A lysine on an exposed helix, flanked by leucines and small side chains, stands out in the site studied here on the VapC45 PIN-like domain-containing protein from Cyanophyceae. The starting binder was a helical miniprotein of 88 residues. All structures were computed, and each change in binding is a prediction that no measurement has confirmed.

Target sequence: MGFNHIYFIDRALGKSVGEALQKLGVKVEFHHQHFAPDSPDIEWLPIVSQREWIVLTKDKNIGRNLLEIKAIASSNAKVFTLVSGNLNTAQMINIFVRVIQKIDNFSTNNQAPFIAKIYKDATVKLWKNHNQLNQL

Starting binder: QSARELFREIVRVMRRLAKIATRREMERLGRKIGRSSAEIVREFLKKAKKVKSGKKYERLARIYIRLLLANILRLARSAERKIKRARQ

A model of the two together, with the target as the first chain:
Amino acid sequence: MGFNHIYFIDRALGKSVGEALQKLGVKVEFHHQHFAPDSPDIEWLPIVSQREWIVLTKDKNIGRNLLEIKAIASSNAKVFTLVSGNLNTAQMINIFVRVIQKIDNFSTNNQAPFIAKIYKDATVKLWKNHNQLNQL
Amino acid sequence: QSARELFREIVRVMRRLAKIATRREMERLGRKIGRSSAEIVREFLKKAKKVKSGKKYERLARIYIRLLLANILRLARSAERKIKRARQ
Repeated sequence: MGFNHIYFIDRALGKSVGEALQKLGVKVEFHHQHFAPDSPDIEWLPIVSQREWIVLTKDKNIGRNLLEIKAIASSNAKVFTLVSGNLNTAQMINIFVRVIQKIDNFSTNNQAPFIAKIYKDATVKLWKNHNQLNQL
Repeated sequence: QSARELFREIVRVMRRLAKIATRREMERLGRKIGRSSAEIVREFLKKAKKVKSGKKYERLARIYIRLLLANILRLARSAERKIKRARQ
């Protein structure tokens, strides 16, 4: 099966994950190719969202960082965040390779904005949908 | 979307709200905008303390002003949708 979306790899997730996805035929854009290292999320979120790129990242402290949540909502973004804890790069690659088809299907079937969590067992769980985000 | 475009969209939404919203609905929206905007301003001020360059300060301010306007627009549109649903 093919992939229908372009995925923006946040710097926090690392290049190796994005490169592994590219080997599977996934269209990928890297944070380092488009933005300075110190570019805050609130600067690039509206830009990547307008380009219809779907954000892959990790360890966003979303429950405690209301500004990040507002930025996602106000940018109309689709965001997947890995709940990683103590994962090394090889483990993160394994998870994303296993989950990318689920992510692609989820992105097609769910209206922006949303925030979804990716777990170690390669499950994808919606955390906040467009109604919840637009009410904040 | 530029700050100018966001501002124009806010004006359009507020004009529509003025025609359909009750006083209480407008007050509720105003409190929500105020609370949410204060959170954004507090974060800006935290970041701005660390900036020494006027150029970097202006860039940071521009980023946060855009977020502030985008957030106001989002809240106003959400309120408009809720009010229209309640009237049906």

In the starting model, the binder's second helix met that lysine, K70, and the neighboring target L67. Its third helix ran from target P40, I42 and E43, past S74, to the target's C-terminal residues. Each variant was made from the current lead and compared with it, beginning with the starting design. All substitutions are in the binder.

The first variant combined R66→F and L75→V. R66 had rested on target P46, while L75 only grazed target N134 and L136. Predicted affinity was much lower. The model could not place this binder with confidence, so there were no contacts to show which substitution mattered.

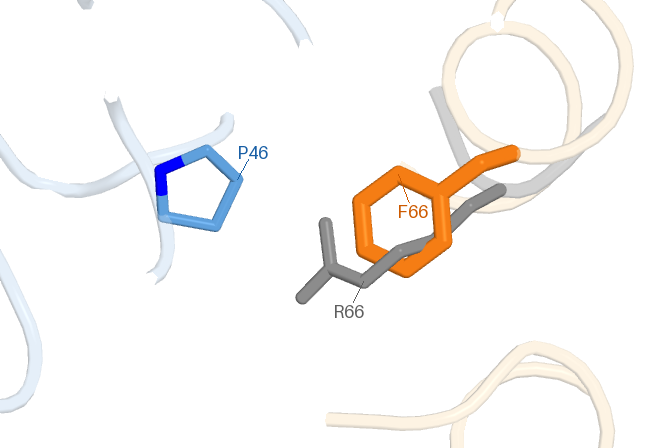
R66→F beside target P46, with the old side chain in gray, the new in orange and target residues in blue. These views use one predicted model apiece and draw its polar contacts as dashes; the text follows the consensus of the predictions, so the two can differ.

R12→K and N71→D changed a first-helix residue with no consistent target contact and an asparagine that hydrogen-bonded to target S74. The variant ranked about level with the starting design, which stayed the lead. K12 remained off the interface, and D71 only brushed target K70 and S74, suggesting that the hydrogen bond was dispensable in this setting.

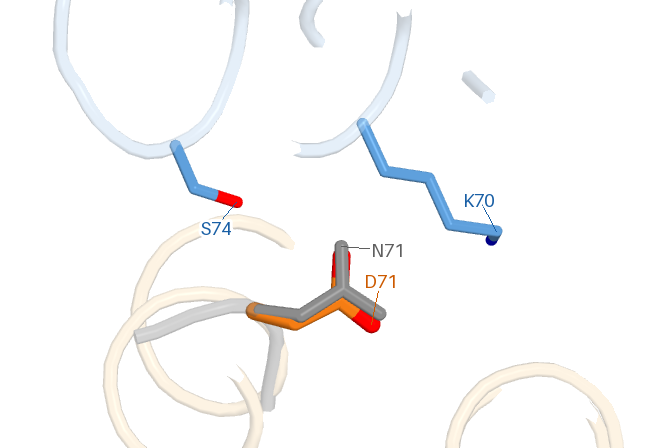
N71→D with target K70 and S74.

L75→I and S78→V lay near the target's C terminus, where L75 had made glancing contacts and S78 had hydrogen-bonded to the backbone of target N134. This pair was predicted to bind more tightly and became the current lead. V78 packed against N134, while I75 just reached target L136. Nonpolar packing may serve better here than an exposed hydrogen bond that competes with water, though neither substitution was tested alone.

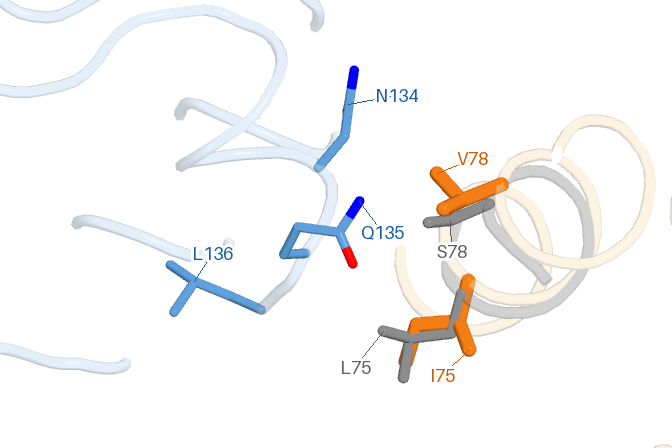
S78→V and L75→I with target N134, Q135 and L136.

E39→D and I40→V shortened two second-helix residues. In the current lead both lay against target K70, with E39 also forming a salt bridge to it. The variant was expected to be a weaker binder. D39 kept the bridge and V40 packed on target L67, but binder N71 and R74 lost their hydrogen bonds to target S74, and R74 left target N134. The shorter side chains may have shifted how the binder sat.

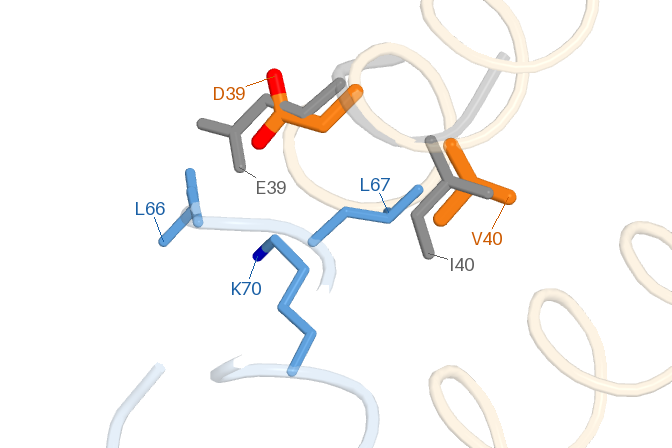
E39→D and I40→V with target L66, L67 and K70.

I40→V was then paired with L67→M. I40 had leaned on target K70, and binder L67 had filled a nonpolar patch formed by target I42, L67 and A71. The result ranked lower than the lead. M67 touched I42, K70 and A71 but not the target's L67, which also lost binder Y64 and was only skimmed by V40. Binder E39 stopped packing on K70. Poorer coverage of the target leucine is a plausible cause.

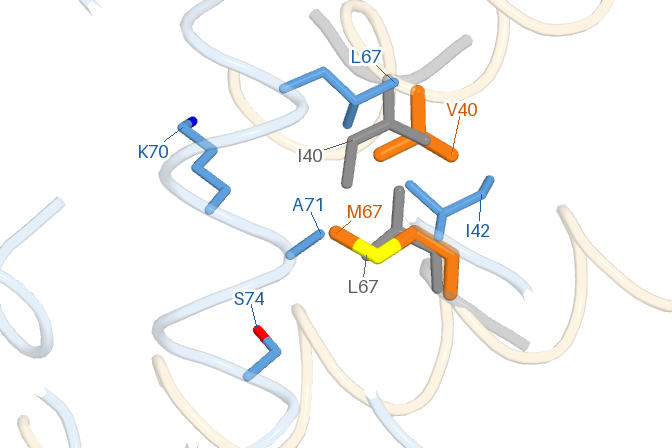
L67→M and I40→V with target I42, L67, K70, A71 and S74.

R66→H and R81→A removed two arginines. In the current lead, R66 had no lasting target contact and R81 only brushed target N134. Predicted affinity was higher, and both substitutions were carried forward. H66 settled on target P46, A81 stayed clear of the target, and binder R74 gained packing on target L136. A compact ring may fit the proline better than a long, mobile arginine, although the loss of charge at 81 could also have contributed.

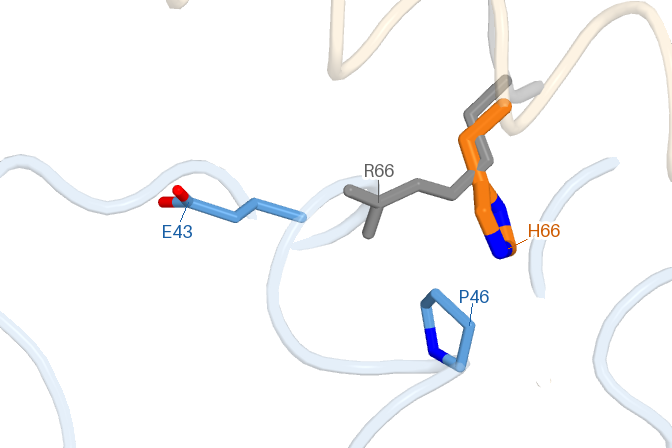
R66→H with target E43 and P46.

I40→Y came with R74→V. I40 now touched target L67 and K70 only lightly. R74 packed on target A73, N134 and L136 and hydrogen-bonded to S74 and the backbone of N134 and L136, despite lying near the like charge of K70. By the model, this variant was far less likely to bind, and no reliable pose emerged. Valine cannot make the arginine's hydrogen bonds and tyrosine may have been too bulky, but the effects could not be separated.

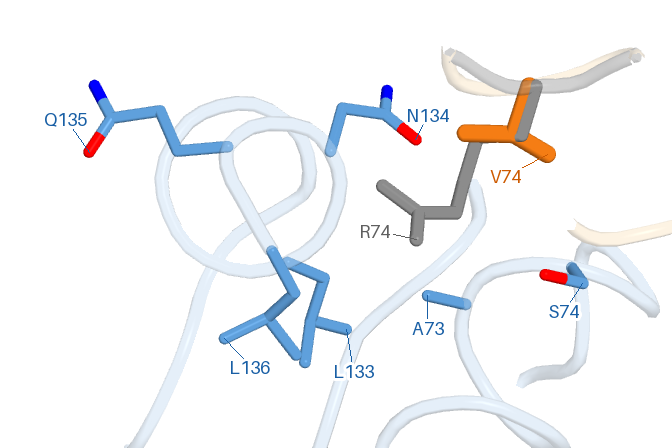
R74→V, with the variant laid onto the earlier design's pose, near target A73, S74 and L133 through L136.

Q1→D and I63→H altered the binder's N terminus, which grazed target Q50, and an isoleucine seated on target P40, I42 and E43. The variant was predicted to bind much more weakly. D1 made no steady contact, and H63 kept I42 and E43 but lost P40. Binder L67 also came off I42, while R74 traded packing on target L136 for a hydrogen bond to the L133 backbone. A flat, polar ring probably fitted this patch less well than isoleucine.

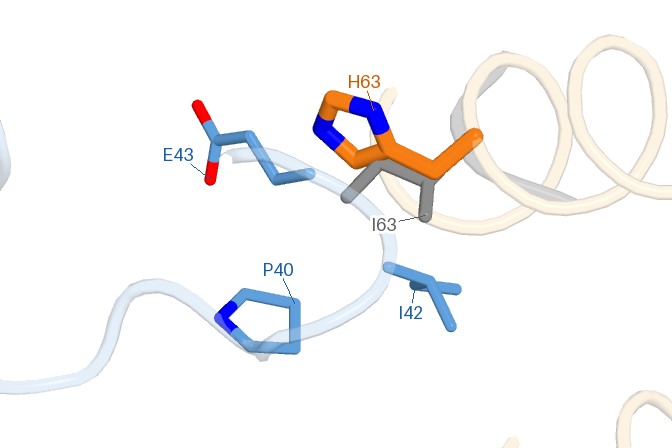
I63→H with target P40, I42 and E43.

A70→H and R74→I replaced an alanine that just reached target S74 and the arginine that bonded to the target's C-terminal backbone. This variant ranked far lower, and its placement on the target was uncertain. Histidine may have crowded a space suited to alanine. Isoleucine, besides lacking side-chain hydrogen bonds, branches close to the backbone and may have fitted awkwardly.

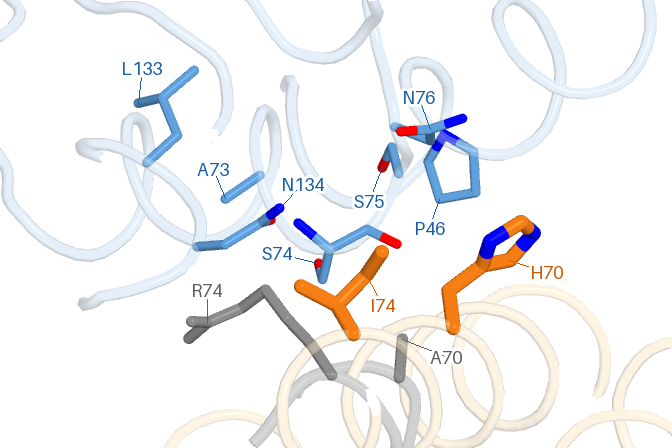
R74→I and A70→H with target P46, A73, S74, S75, N76, L133 and N134.

I63→Y and H66→L changed residues a helical turn apart, the first resting on target P40, I42 and E43 and the second on target P46. A much weaker binder was expected of this pair. With no dependable complex to inspect, one can only infer that tyrosine was too large for the isoleucine's place or that leucine matched the proline poorly.

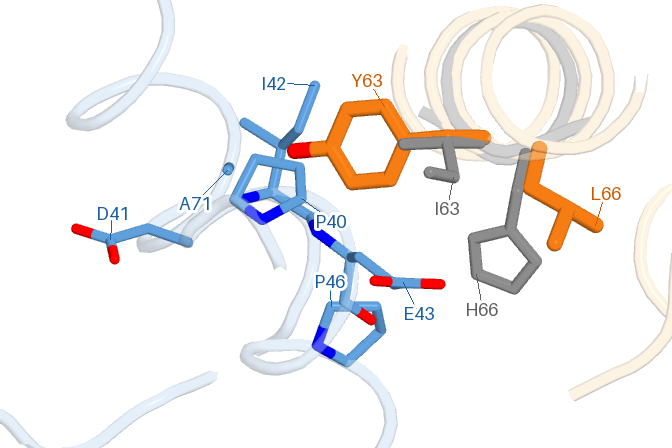
I63→Y and H66→L, with the variant laid onto the earlier design's pose, near target P40, D41, I42, E43, P46 and A71.

R59→L and I63→V involved the arginine that formed a salt bridge with target E43 and, again, the isoleucine on target P40, I42 and E43. Predicted affinity fell sharply. L59 hardly reached E43, and V63 no longer touched P40. Both the lost charge pair and the thinner packing were likely costs. Like H63, V63 missed P40, hinting that this position needs isoleucine's particular shape.

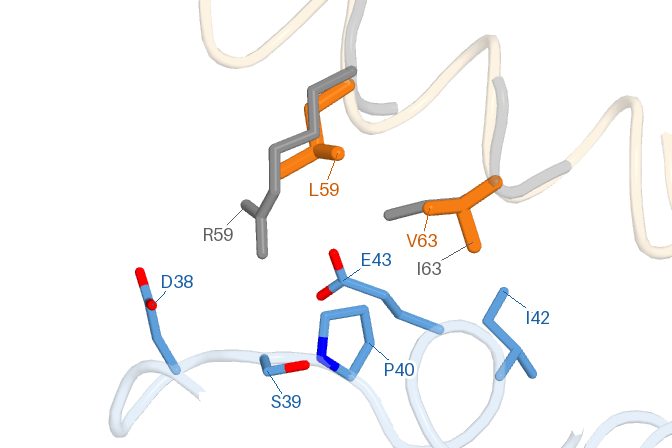
I63→V and R59→L with target D38, S39, P40, I42 and E43.

Y64→Q and L67→F were made where both binder residues covered target I42 and L67, with the binder's leucine also reaching target A71. The ranking was essentially unchanged, so the lead was kept. Q64 retained only I42, and F67 packed on target I42, K70 and A71. Binder R74 moved away from K70 and L136 and bonded to the target's L133 backbone. The larger ring may have offset the lost coverage of target L67.

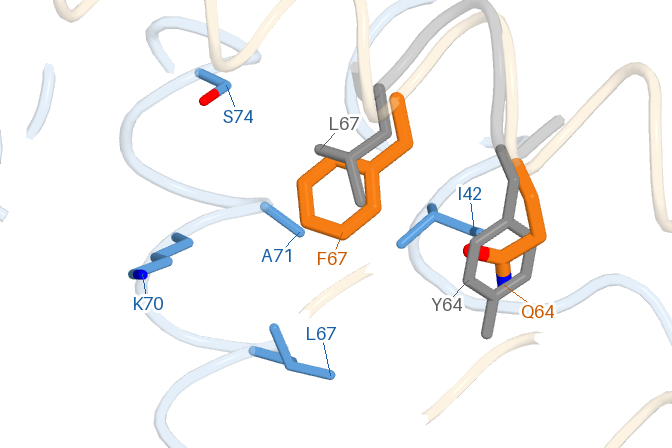
L67→F and Y64→Q with target I42, L67, K70, A71 and S74.

E39→K and V78→A reversed the charge that paired with target K70 and trimmed the valine on target N134. The model judged binding far less likely. K39 made only slight contact with target L66 and K70, and A78 scarcely met N134, although R74 gained a hydrogen bond to the target's L133 backbone. Repulsion between the lysines and reduced packing at 78 could both explain the drop.

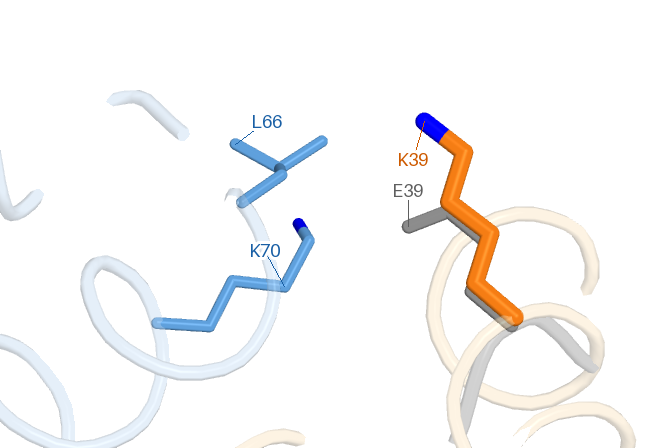
E39→K with target L66 and K70.

L67→F was next combined with R74→L, changing the leucine on target I42, L67 and A71 and the arginine bonded to target S74 and the C-terminal backbone. Predicted affinity was about the same, and the lead stood. F67 kept the leucine's partners and added target K70, while L74 packed on target A73 and S74. Binder Y64 lost target L67, and N71 lost its bond to S74. The arginine's hydrogen bonds thus appeared replaceable, at least alongside F67. Leucine may suit this helical position better than valine or isoleucine, or their partner substitutions may have caused the earlier losses.

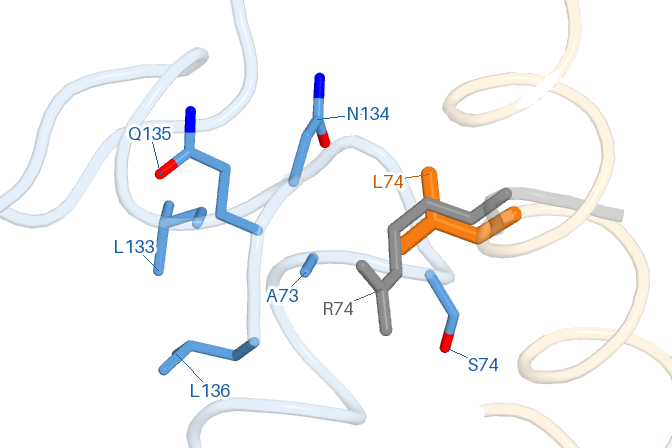
R74→L with target A73, S74 and L133 through L136.

I40→W and N71→Y put large aromatics in place of an isoleucine that skimmed target L67 and K70 and an asparagine bonded to target S74. The variant ranked far below the lead, with no trustworthy pose. Crowding is a reasonable guess, since both positions lie near K70 and the earlier variant with tyrosine at 40 had fared similarly.

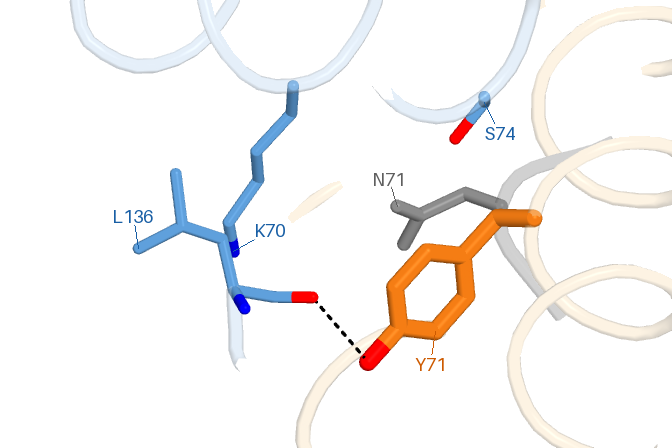
N71→Y with target K70, S74 and L136.

E39→Y and N71→D replaced the glutamate paired with target K70 and the asparagine bonded to target S74. This variant was predicted to bind more tightly and became the current lead. Y39 lay across target L66, L67 and K70 and hydrogen-bonded to the L67 backbone, while D71 took over the salt bridge to K70. Binder R59 added a bridge to target D38, and R74 a bond to the target's L133 backbone. Since N71→D had made little difference earlier, the substitutions may have cooperated, with tyrosine covering the leucines and aspartate supplying the charge.

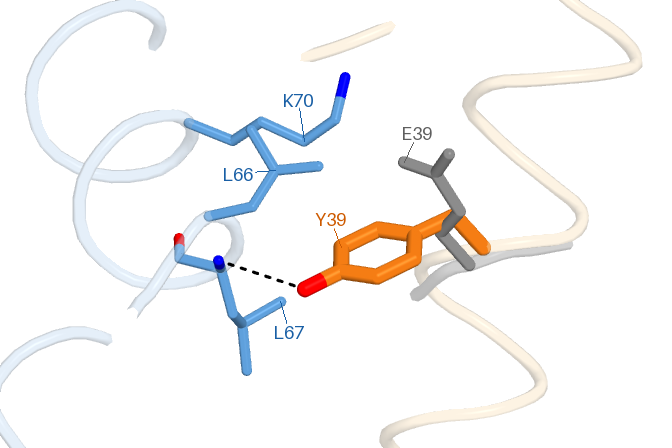
E39→Y with target L66, L67 and K70.

Y39→E and H66→R restored two starting residues, removing the tyrosine from target L66, L67 and K70 and the histidine from target P46. The variant was expected to be a weaker binder and was not kept. E39 packed on L66 and K70 and regained its salt bridge, but had neither the packing on target L67 nor the backbone hydrogen bond. R66 still touched P46. The contacts point to the loss of tyrosine, though the change at 66 may have shared the cost.

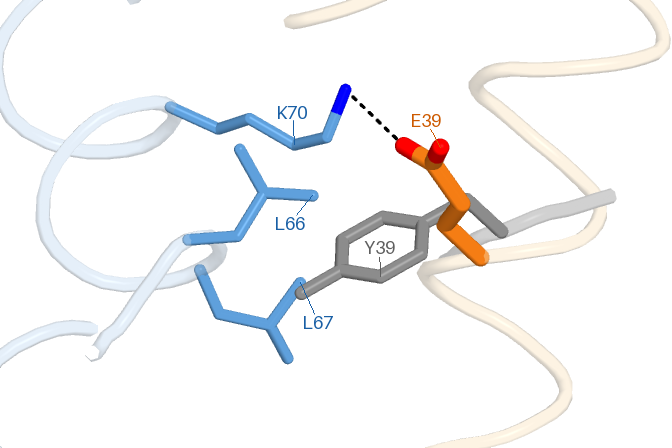
Y39→E with target L66, L67 and K70.

The best design overall carried E39→Y, R66→H, N71→D, L75→I, S78→V and R81→A. It ranked far higher than the starting binder, and its interface was predicted with confidence.

Final binder: QSARELFREIVRVMRRLAKIATRREMERLGRKIGRSSAYIVREFLKKAKKVKSGKKYERLARIYIHLLLADILRIARVAEAKIKRARQ

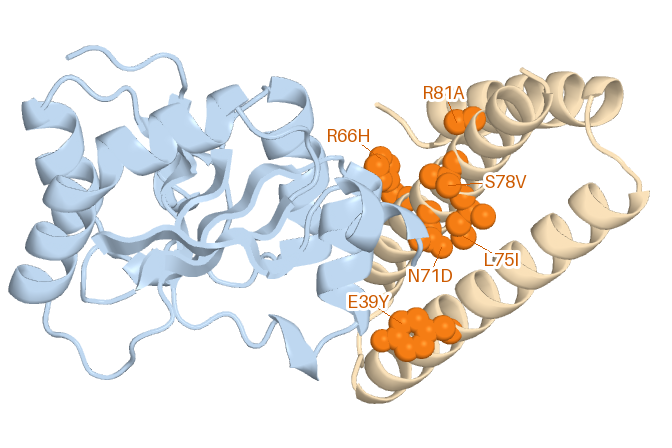
The final complex, with the target in pale blue, the binder in pale orange and side chains that differ from the start as orange spheres.

For this target, the predictions favored nonpolar coverage with well-placed charges around it, although paired substitutions left individual contributions uncertain. The preferred binder had isoleucine at 63 on target P40, I42 and E43, and leucine at 67 on target I42, L67 and A71, where phenylalanine was also tolerated. Arginine at 59 paired with target D38 and E43. Around target K70, the favored arrangement was tyrosine at 39 over the neighboring leucines and aspartate at 71 for the charge. Histidine at 66 covered target P46, and valine at 78 covered target N134. Arginine at 74 held the target's C-terminal backbone, though leucine ranked similarly alongside F67.

The predictions argued against large aromatics at binder positions 40 and 71, a positive charge at 39, and histidine, tyrosine or valine at 63. Valine at 40, phenylalanine or leucine at 66, histidine at 70, and valine or isoleucine at 74 also appeared only in lower-ranked variants, as did the loss of arginine at 59 and alanine at 78.